Mutational analysis of a nanobody designed against a DUF7480 domain-containing protein

The target was a DUF7480 domain-containing protein from Enterobacteriaceae, represented by the sequence: MFKAPKLWLLSVFLLSGCPGAGDRLTPSETTTVTLVSQNVCFSVPDAQDYWPSIIIIAPRNTPPKERWYREKPALNVKDGQLCLPPSFYTFKTQTPYIVEYVLLPGAKNSSEASRHIVAGFELTNGNIRALALNDSEISR

The starting binder was a nanobody (VHH), numbered sequentially along its chain: QLQLVESGGGLVQAGGSMRLSCAASGTSFLYRMGWHRQAPGKQRELVAKIILSTAFYDDSVKGRFTISRDNTKNTVYLQMNSLKVEDTAVYYCAAAEGIAGSADYWGQGTQVTVSS

Predicted structure:
């Protein structure tokens, strides 16, 4: 009648220190940057109804207080791309830029997580050169 | 040089409310401020963050917690309502000079204990 034991049986896993979920609730994505008819365009895979709520643009190593930013910019994701026309921001040639933006889900997908994107690029005589991001610029 | 100074925290009954505050000392511009928590035996997890004026919440706290900031004081607040025993944790203020990646600055943490 007595066997019991205390469930040593299940004493099997007194593992404290469970792995955390959400250790990076919104990890960064990187993306491909292209030039389309004077527009700097960022690829947005699986765009659905995501829209840009925040964008930050600055030359690499610009102090945070001096960076250019907009909330709810007048931009849209179209055909899987977020395109910045020159009237929105004028990129200088031979200048390395870091661009960060936040995509929020639209009303039809309001339960989806936000997306955070960082990209580095430089314009060189009408071409885009992708930049490798250093550890302070991206974290997963 | 920049330091985050947390205040608030303590013991509260389930169903109760508590407000945490965190002030940043220094002159840096902090695009993102937020709150993480760590319960015993768990990894630290994001609870809420605010990037410029846009707030984001973990699903477990949506509708109960509200994050807000006072940009003139570099101060962030977490209003916690309808507290549950599972909200018991050390709460850490965090801040960053960009919108992506890990936080650049962390507070010392403040204990929140929710009793049934």
């Amino acid at each position: 009648m007595f066997k019991a034991p205390k469930l040593w049986l299940l004493s099997v896993f007194l593992l404290s220190g469970c792995p955390g979920a959400g250790d990076r609730l919104t990890p960064s994505e990187t993306t491909t940057v292209t030039l389309v008819s004077q527009n700097v365009c960022f690829s947005v895979p699986d765009a659905q109804d995501y829209w840009p709520s925040i964008i930050i643009i600055a030359p690499r190593n610009t102090p945070p207080k001096e960076r250019w930013y907009r909330e709810k910019p007048a931009l849209n994701v179209k055909d899987g791309q977020l395109c910045l026309p020159p009237s929105f921001y004028t990129f200088k040639t031979q200048t390395p830029y870091i661009v960060e933006y936040v995509l929020l889900p639209g009303a039809k997908n309001s339960s989806e997580a936000s997306r955070h994107i960082v990209a580095g690029f430089e314009l060189t005589n009408g071409n885009i050169r992708a930049l490798a991001l250093n550890d302070s610029e991206i974290s997963r | 040089q920049l330091q985050l100074v947390e205040s608030g925290g303590g013991l509260v009954q389930a169903g109760g409310s508590m407000r945490l505050s965190c002030a940043a000392s220094g002159t840096s511009f902090l695009y993102r401020m937020g709150w993480h928590r760590q319960a015993p035996g768990k990894q630290r997890e994001l609870v809420a963050k605010i990037i410029l004026s846009t707030a984001f919440y973990d699903d477990s706290v949506k509708g109960r917690f509200t994050i807000s900031r006072d940009n003139t004081k570099n101060t962030v607040y977490l209003q916690m309502n309808s507290l549950k025993v599972e909200d018991t944790a050390v709460y850490y203020c965090a801040a960053a000079e960009g919108i992506a990646g890990s936080a650049d600055y962390w507070g010392q943490g403040t204990q929140v204990t929710v009793s049934s």

Nothing was measured in the laboratory, and all structures and effects on binding are computed predictions.

The predicted binding outlook for Y31M, in CDR1, was negative. The tyrosine had rested against target I56, P64 and Y69 and formed a hydrogen bond to the backbone of P64. Methionine, which has neither a ring nor a hydroxyl, kept only the contact with Y69. The binder shifted, and although its T54 reached target L104, its F29 left target P64 and its I99 left target Y101 and V102. The starting design remained the incumbent.

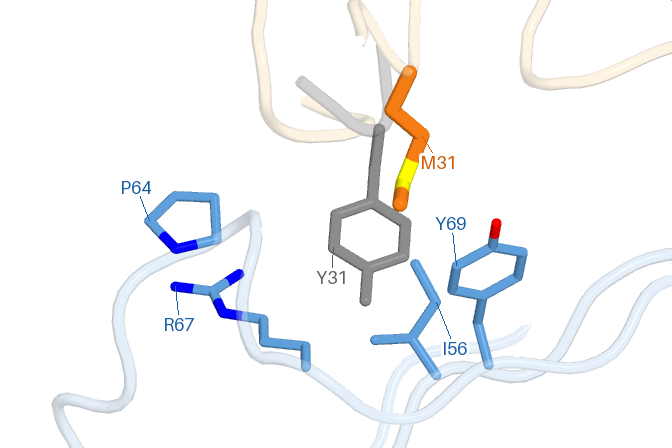
Y31M with target I56, P64, R67 and Y69, showing the old side chain in gray, the new one in orange and target residues in blue. In every panel, a dashed line is a polar contact in that particular model; only those that persist from model to model count as bonds in the text.

According to the model, I51M in CDR2 likely diminished binding. Isoleucine had packed against target I54, whereas methionine only grazed I54 and E71. In the altered pose, binder L52 took up contact with target I54, but binder F56 lost target V102. The compact, branched isoleucine probably fitted this hydrophobic spot better than a flexible chain, and it was retained.

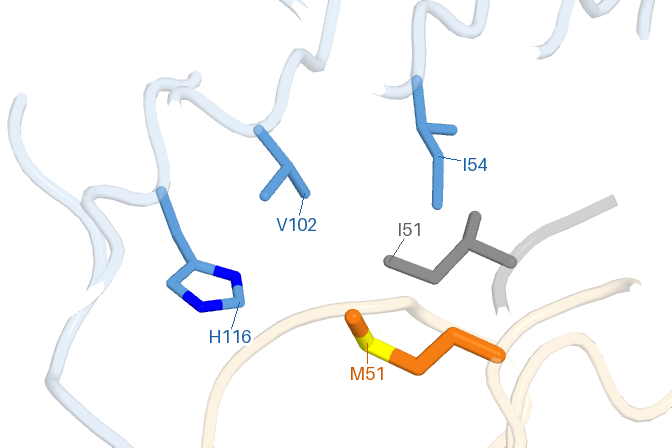
I51M with target I54, V102 and H116.

The F56Y variant, also in CDR2, was predicted to associate with the target less readily than the incumbent. Phenylalanine had lain across target V102, L104 and S114. Tyrosine kept L104 and formed a hydrogen bond to target S53, while a shift in pose let binder K49 bond to target H116. These polar gains apparently did not repay the lost packing, and the mutation was discarded.

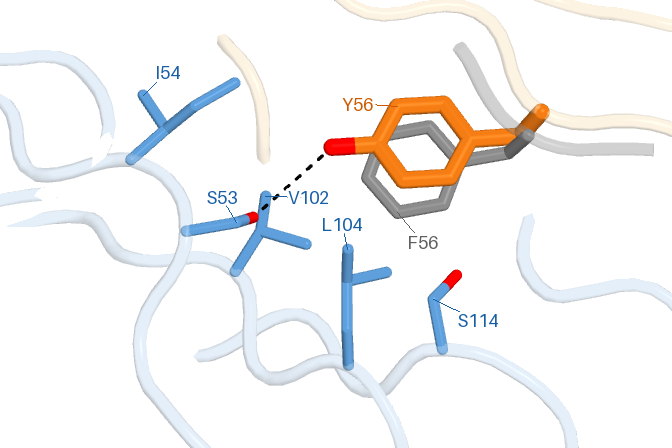
F56Y with target S53, I54, V102, L104 and S114.

For Y31H, the computed binding outlook was unfavorable. Histidine preserved a ring against target I56 and P64, but exchanged Y69 for R67 and lacked the hydrogen bond to the P64 backbone, perhaps because it cannot reach as far as tyrosine. As the pose moved, binder F29 lost target P64 and binder F56 lost target L104. Tyrosine was kept.

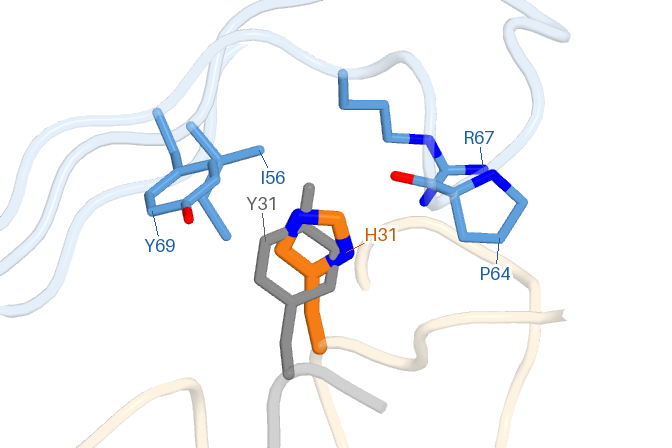
Y31H with target I56, P64, R67 and Y69.

The model indicated that I99Y, in CDR3, likely weakened binding greatly. Isoleucine had nestled among target I56, E100, Y101 and V102, with its backbone hydrogen-bonded to E100 and H116. Tyrosine instead lay against target R67 and E100, without those bonds. The displaced binder gained contacts, including a salt bridge from its R32 to target E100, but CDR1 lost interactions with target P64 and Y69. The ring was probably too bulky for the site, and the incumbent stood.

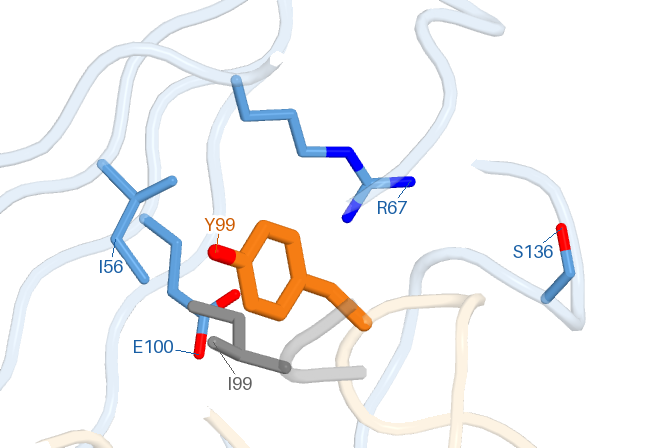
I99Y with target I56, R67, E100 and S136, the old binder superimposed on the new pose.

The G98S variant, in CDR3, was expected to bind more readily than the incumbent. Glycine had only brushed target E100, and serine made similarly faint contact with R67, E100 and S136. The clearer change came as the pose adjusted: binder A100 settled against target V118 and formed a backbone-to-backbone hydrogen bond with target S139. Serine is less flexible than glycine and may have favored a loop shape that presented A100 to the target. This variant became the incumbent.

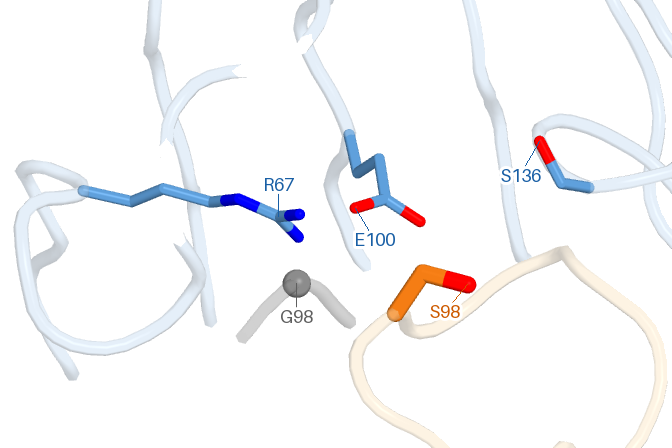
G98S with target R67, E100 and S136.

T27W, in CDR1, had a negative predicted outlook for binding. Threonine had lightly touched target K65, whereas tryptophan found no lasting contact, and the pose shifted. A large aromatic side chain offers little without a surface to cover, although so small a loss of contact did not fully explain the result. The mutation was not carried forward.

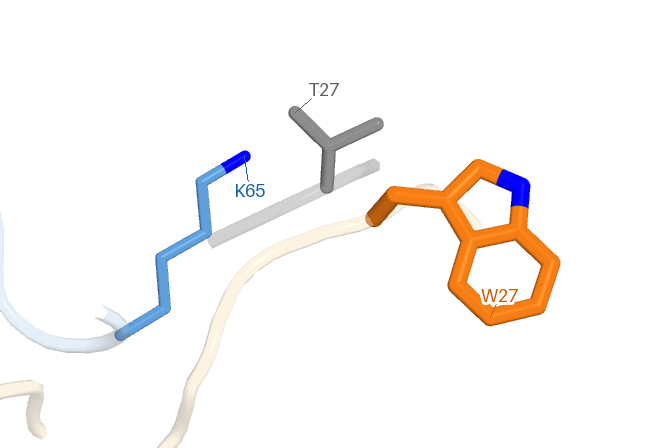
T27W with target K65.

By the model's account, L52F in CDR2 likely reduced binding by a wide margin. Phenylalanine kept the leucine's contacts with target Y69 and E71 and added I54 and I56. However, the binder moved, its Y31 lost target R67 and Y69, and the backbone of its E97 lost a hydrogen bond to R67. The larger ring seemed to gain its contacts at the expense of the other loops, and leucine stayed.

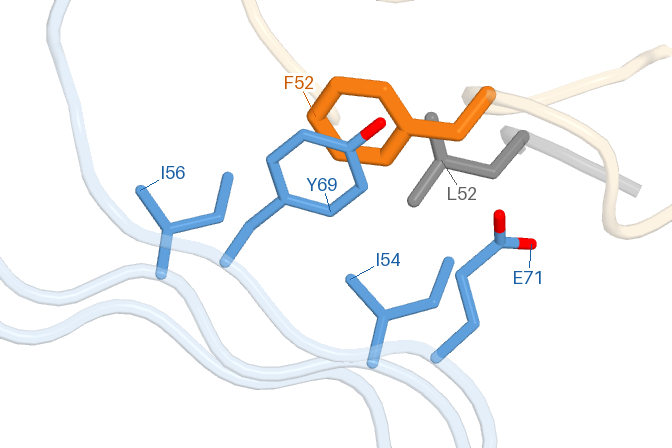
L52F with target I54, I56, Y69 and E71.

The S98I variant was modelled as associating less readily than the incumbent. Isoleucine skimmed target E137 and S139 as well as the residues serine had approached, but packed firmly on none. In the shifted pose, binder I99 and A100 gained contacts with target H116, while A100 lost target V118 and its backbone bonds to target E100 and S139. The branched side chain probably disturbed the loop arrangement, and serine was retained.

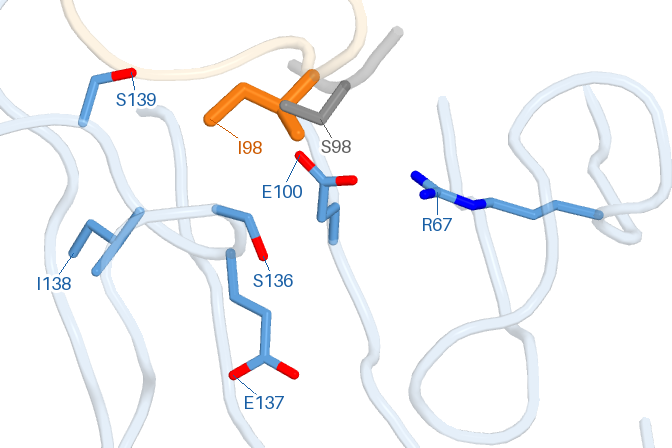
S98I with target R67, E100, S136, E137, I138 and S139.

The predicted binding outlook for Y31L was strongly negative. In the incumbent, tyrosine contacted target I56, P64, R67 and Y69 and bonded to the P64 backbone, whereas leucine reached only I56. The change in pose extended to CDR3, where binder S98, I99 and S102 formed new hydrogen bonds but A100 lost its hold on target E100, V118 and S139. Hydrophobicity alone appeared insufficient at position 31, and the variant was set aside.

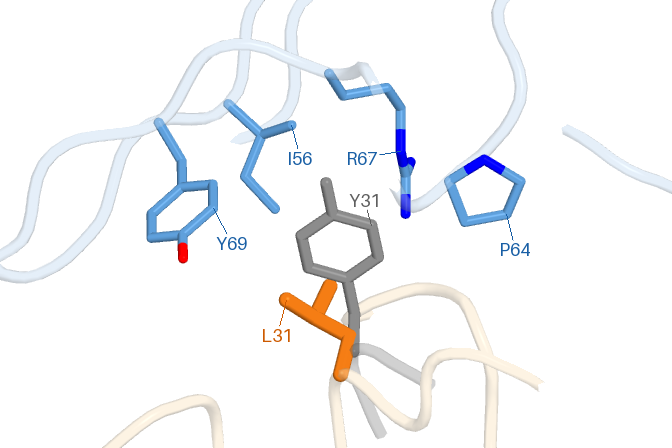
Y31L with target I56, P64, R67 and Y69.

According to the model, D104I in CDR3 likely enhanced binding. Neither aspartate nor isoleucine made steady contact with the target, and the only gain was packing between binder S102 and target S139. Removing a charge or adding a branched side chain may have influenced the loop indirectly, but the contacts left the cause uncertain. The incumbent now carried G98S+D104I.

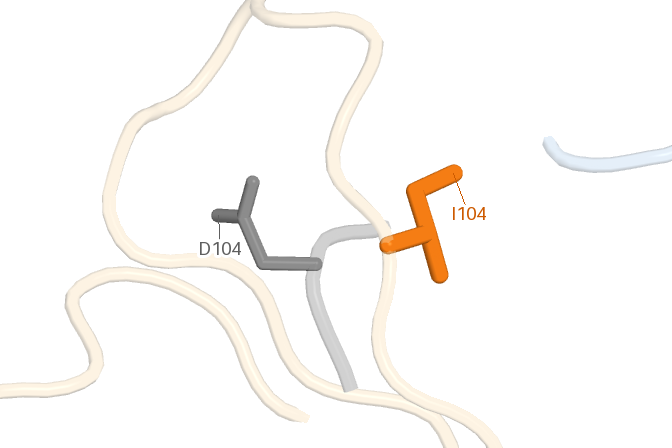
D104I, with no target residue near enough to be drawn.

On this background, the Y31M variant was predicted to associate far less readily than the incumbent. Methionine touched target I56 and Y69 but gave up P64, R67 and the hydrogen bond to the P64 backbone. The backbones of binder E97 and I99 also lost their bonds to target R67 and E100, respectively. New packing by binder K49 and A100 apparently could not compensate, and tyrosine was again kept.

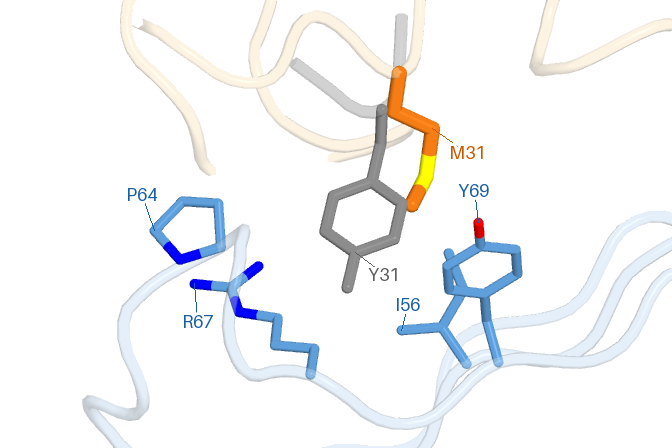
Y31M with target I56, P64, R67 and Y69.

The reversion S98G had a markedly poor computed outlook for binding. Serine's glancing contacts with target R67, E100 and S136 gave way to equally faint ones with E100 and R140. The pose shifted, binder S102 lost its hydrogen bonds to the backbone of target D135, and binder K49 left target D23. This was consistent with serine acting through the shape of CDR3, and the incumbent was unchanged.

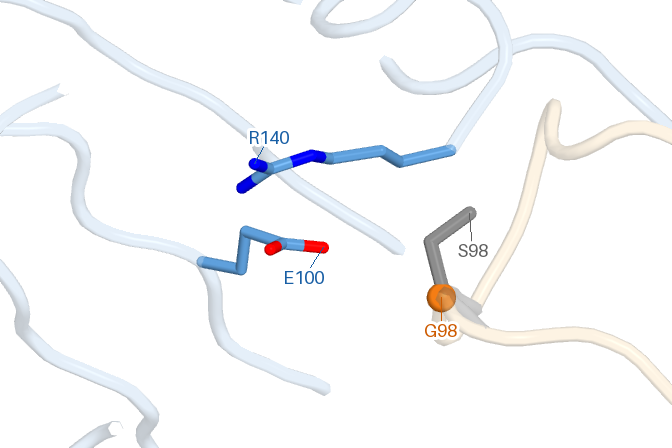
S98G with target E100 and R140, the old binder superimposed on the new pose.

The model suggested that R32P, in CDR1, likely strengthened binding. Arginine had only grazed target D23, and proline had no stable contact of its own. Its neighbors rearranged, however: binder L30 came to lie on target P64, K65 and Y69, while binder F29 relinquished P64 and K65 and binder Y31 left target I56. Proline restricts the backbone and may thereby have turned L30 toward the target. The incumbent became R32P+G98S+D104I.

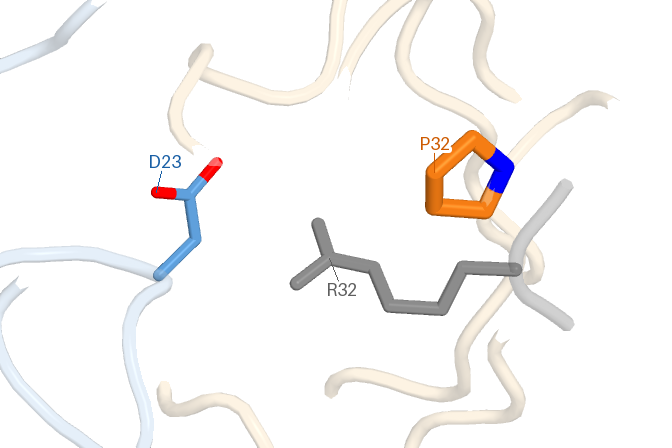
R32P with target D23.

The S28F variant, in CDR1, was expected to engage the target less readily than the incumbent. Neither serine nor phenylalanine held a contact with the target, and the only change elsewhere was that binder F56 gained target L25. The contacts did not account for the decline, although leaving an aromatic ring exposed is generally unfavorable. The mutation was dropped.

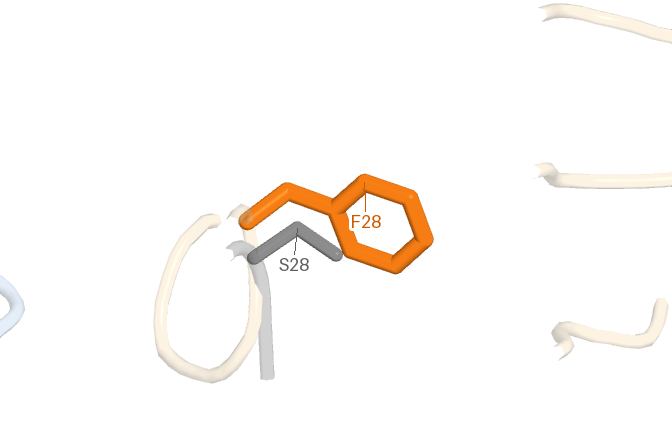
S28F, with no target residue near enough to be drawn.

For F56I, the modelled binding outlook was sharply negative. In the incumbent, phenylalanine covered target V102, S114 and H116, and isoleucine kept only S114 and H116. The binder shifted so that its T54 met target I54 and L104, while its framework L46 and CDR2 K49 both left target L25. Since tyrosine had also lost target V102, this site seemed to prefer an unsubstituted aromatic ring. Phenylalanine was retained.

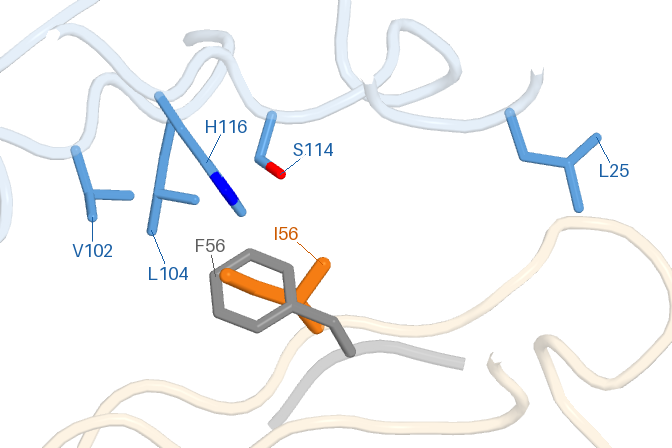
F56I with target L25, V102, L104, S114 and H116.

Judging by the model, S98G likely diminished binding when repeated in the presence of R32P. In this incumbent, serine formed a hydrogen bond to the backbone of target S136. Glycine, with no hydroxyl, merely brushed target R67 and E100, and a new contact between binder F56 and target L25 apparently did not offset the loss. Serine thus seemed to contribute directly in this setting, and it was kept.

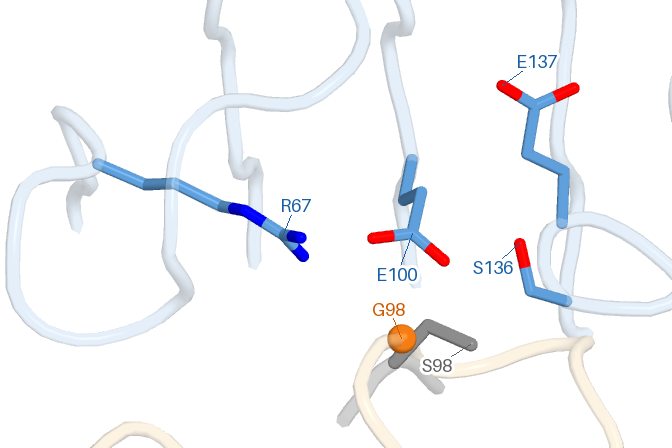
S98G with target R67, E100, S136 and E137.

The best design overall was R32P+G98S+D104I, which was predicted to bind far better than the starting nanobody and had a confidently modelled interface. Its sequence was: QLQLVESGGGLVQAGGSMRLSCAASGTSFLYPMGWHRQAPGKQRELVAKIILSTAFYDDSVKGRFTISRDNTKNTVYLQMNSLKVEDTAVYYCAAAESIAGSAIYWGQGTQVTVSS

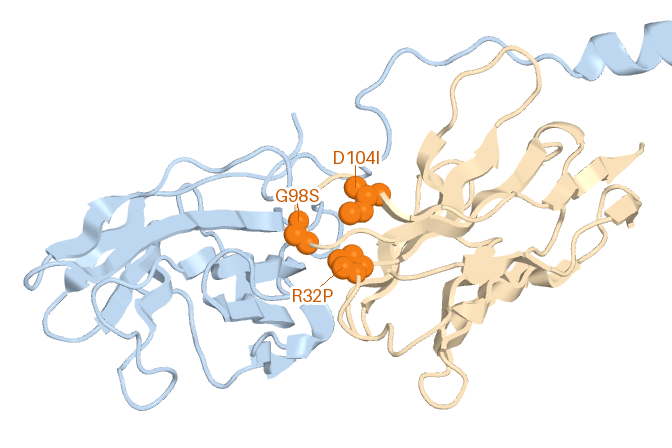
The whole R32P+G98S+D104I complex, with the target in pale blue, the binder in pale orange and the mutated side chains as orange spheres.

Taken together, the predictions favored a binder that covered the target's strands and adjoining helix with closely fitted, mostly hydrophobic side chains. In CDR2, this meant branched aliphatic residues at I51, against target I54, and at L52, against target I54, Y69 and E71, together with phenylalanine at position 56 over target V102, S114 and H116. Binder S53 hydrogen-bonded to target E71, and binder L46 and K49 packed against target L25, although these positions were never varied. In CDR1, binder F29, L30 and Y31 shared the patch formed by target P64, K65 and Y69, with proline favored at position 32. Tyrosine outperformed methionine, histidine and leucine at position 31, but those comparisons preceded R32P, and in the final design it kept only its packing on target P64.

In CDR3, the predictions favored a small hydroxyl-bearing residue at position 98, within reach of the target S136 backbone, and isoleucine at position 99 against target I56, E100 and H116. Binder A100 lay on target V118 and I138, and the loop's backbone formed hydrogen bonds to target R67, E100 and S139. Isoleucine was preferred to aspartate at binder position 104, for reasons that remained unclear.

The predictions disfavored aromatic bulk at binder positions 52 and 99, methionine at 51, tyrosine or isoleucine at 56, glycine or isoleucine at 98, and large rings with nothing to pack against at 27 and 28. Every predicted gain arose at a loop position that had little or no contact with the target, and each brought a nearby residue onto its surface. Against this target, the model therefore favored preserving the side chains that already fitted and adjusting the loop residues around them.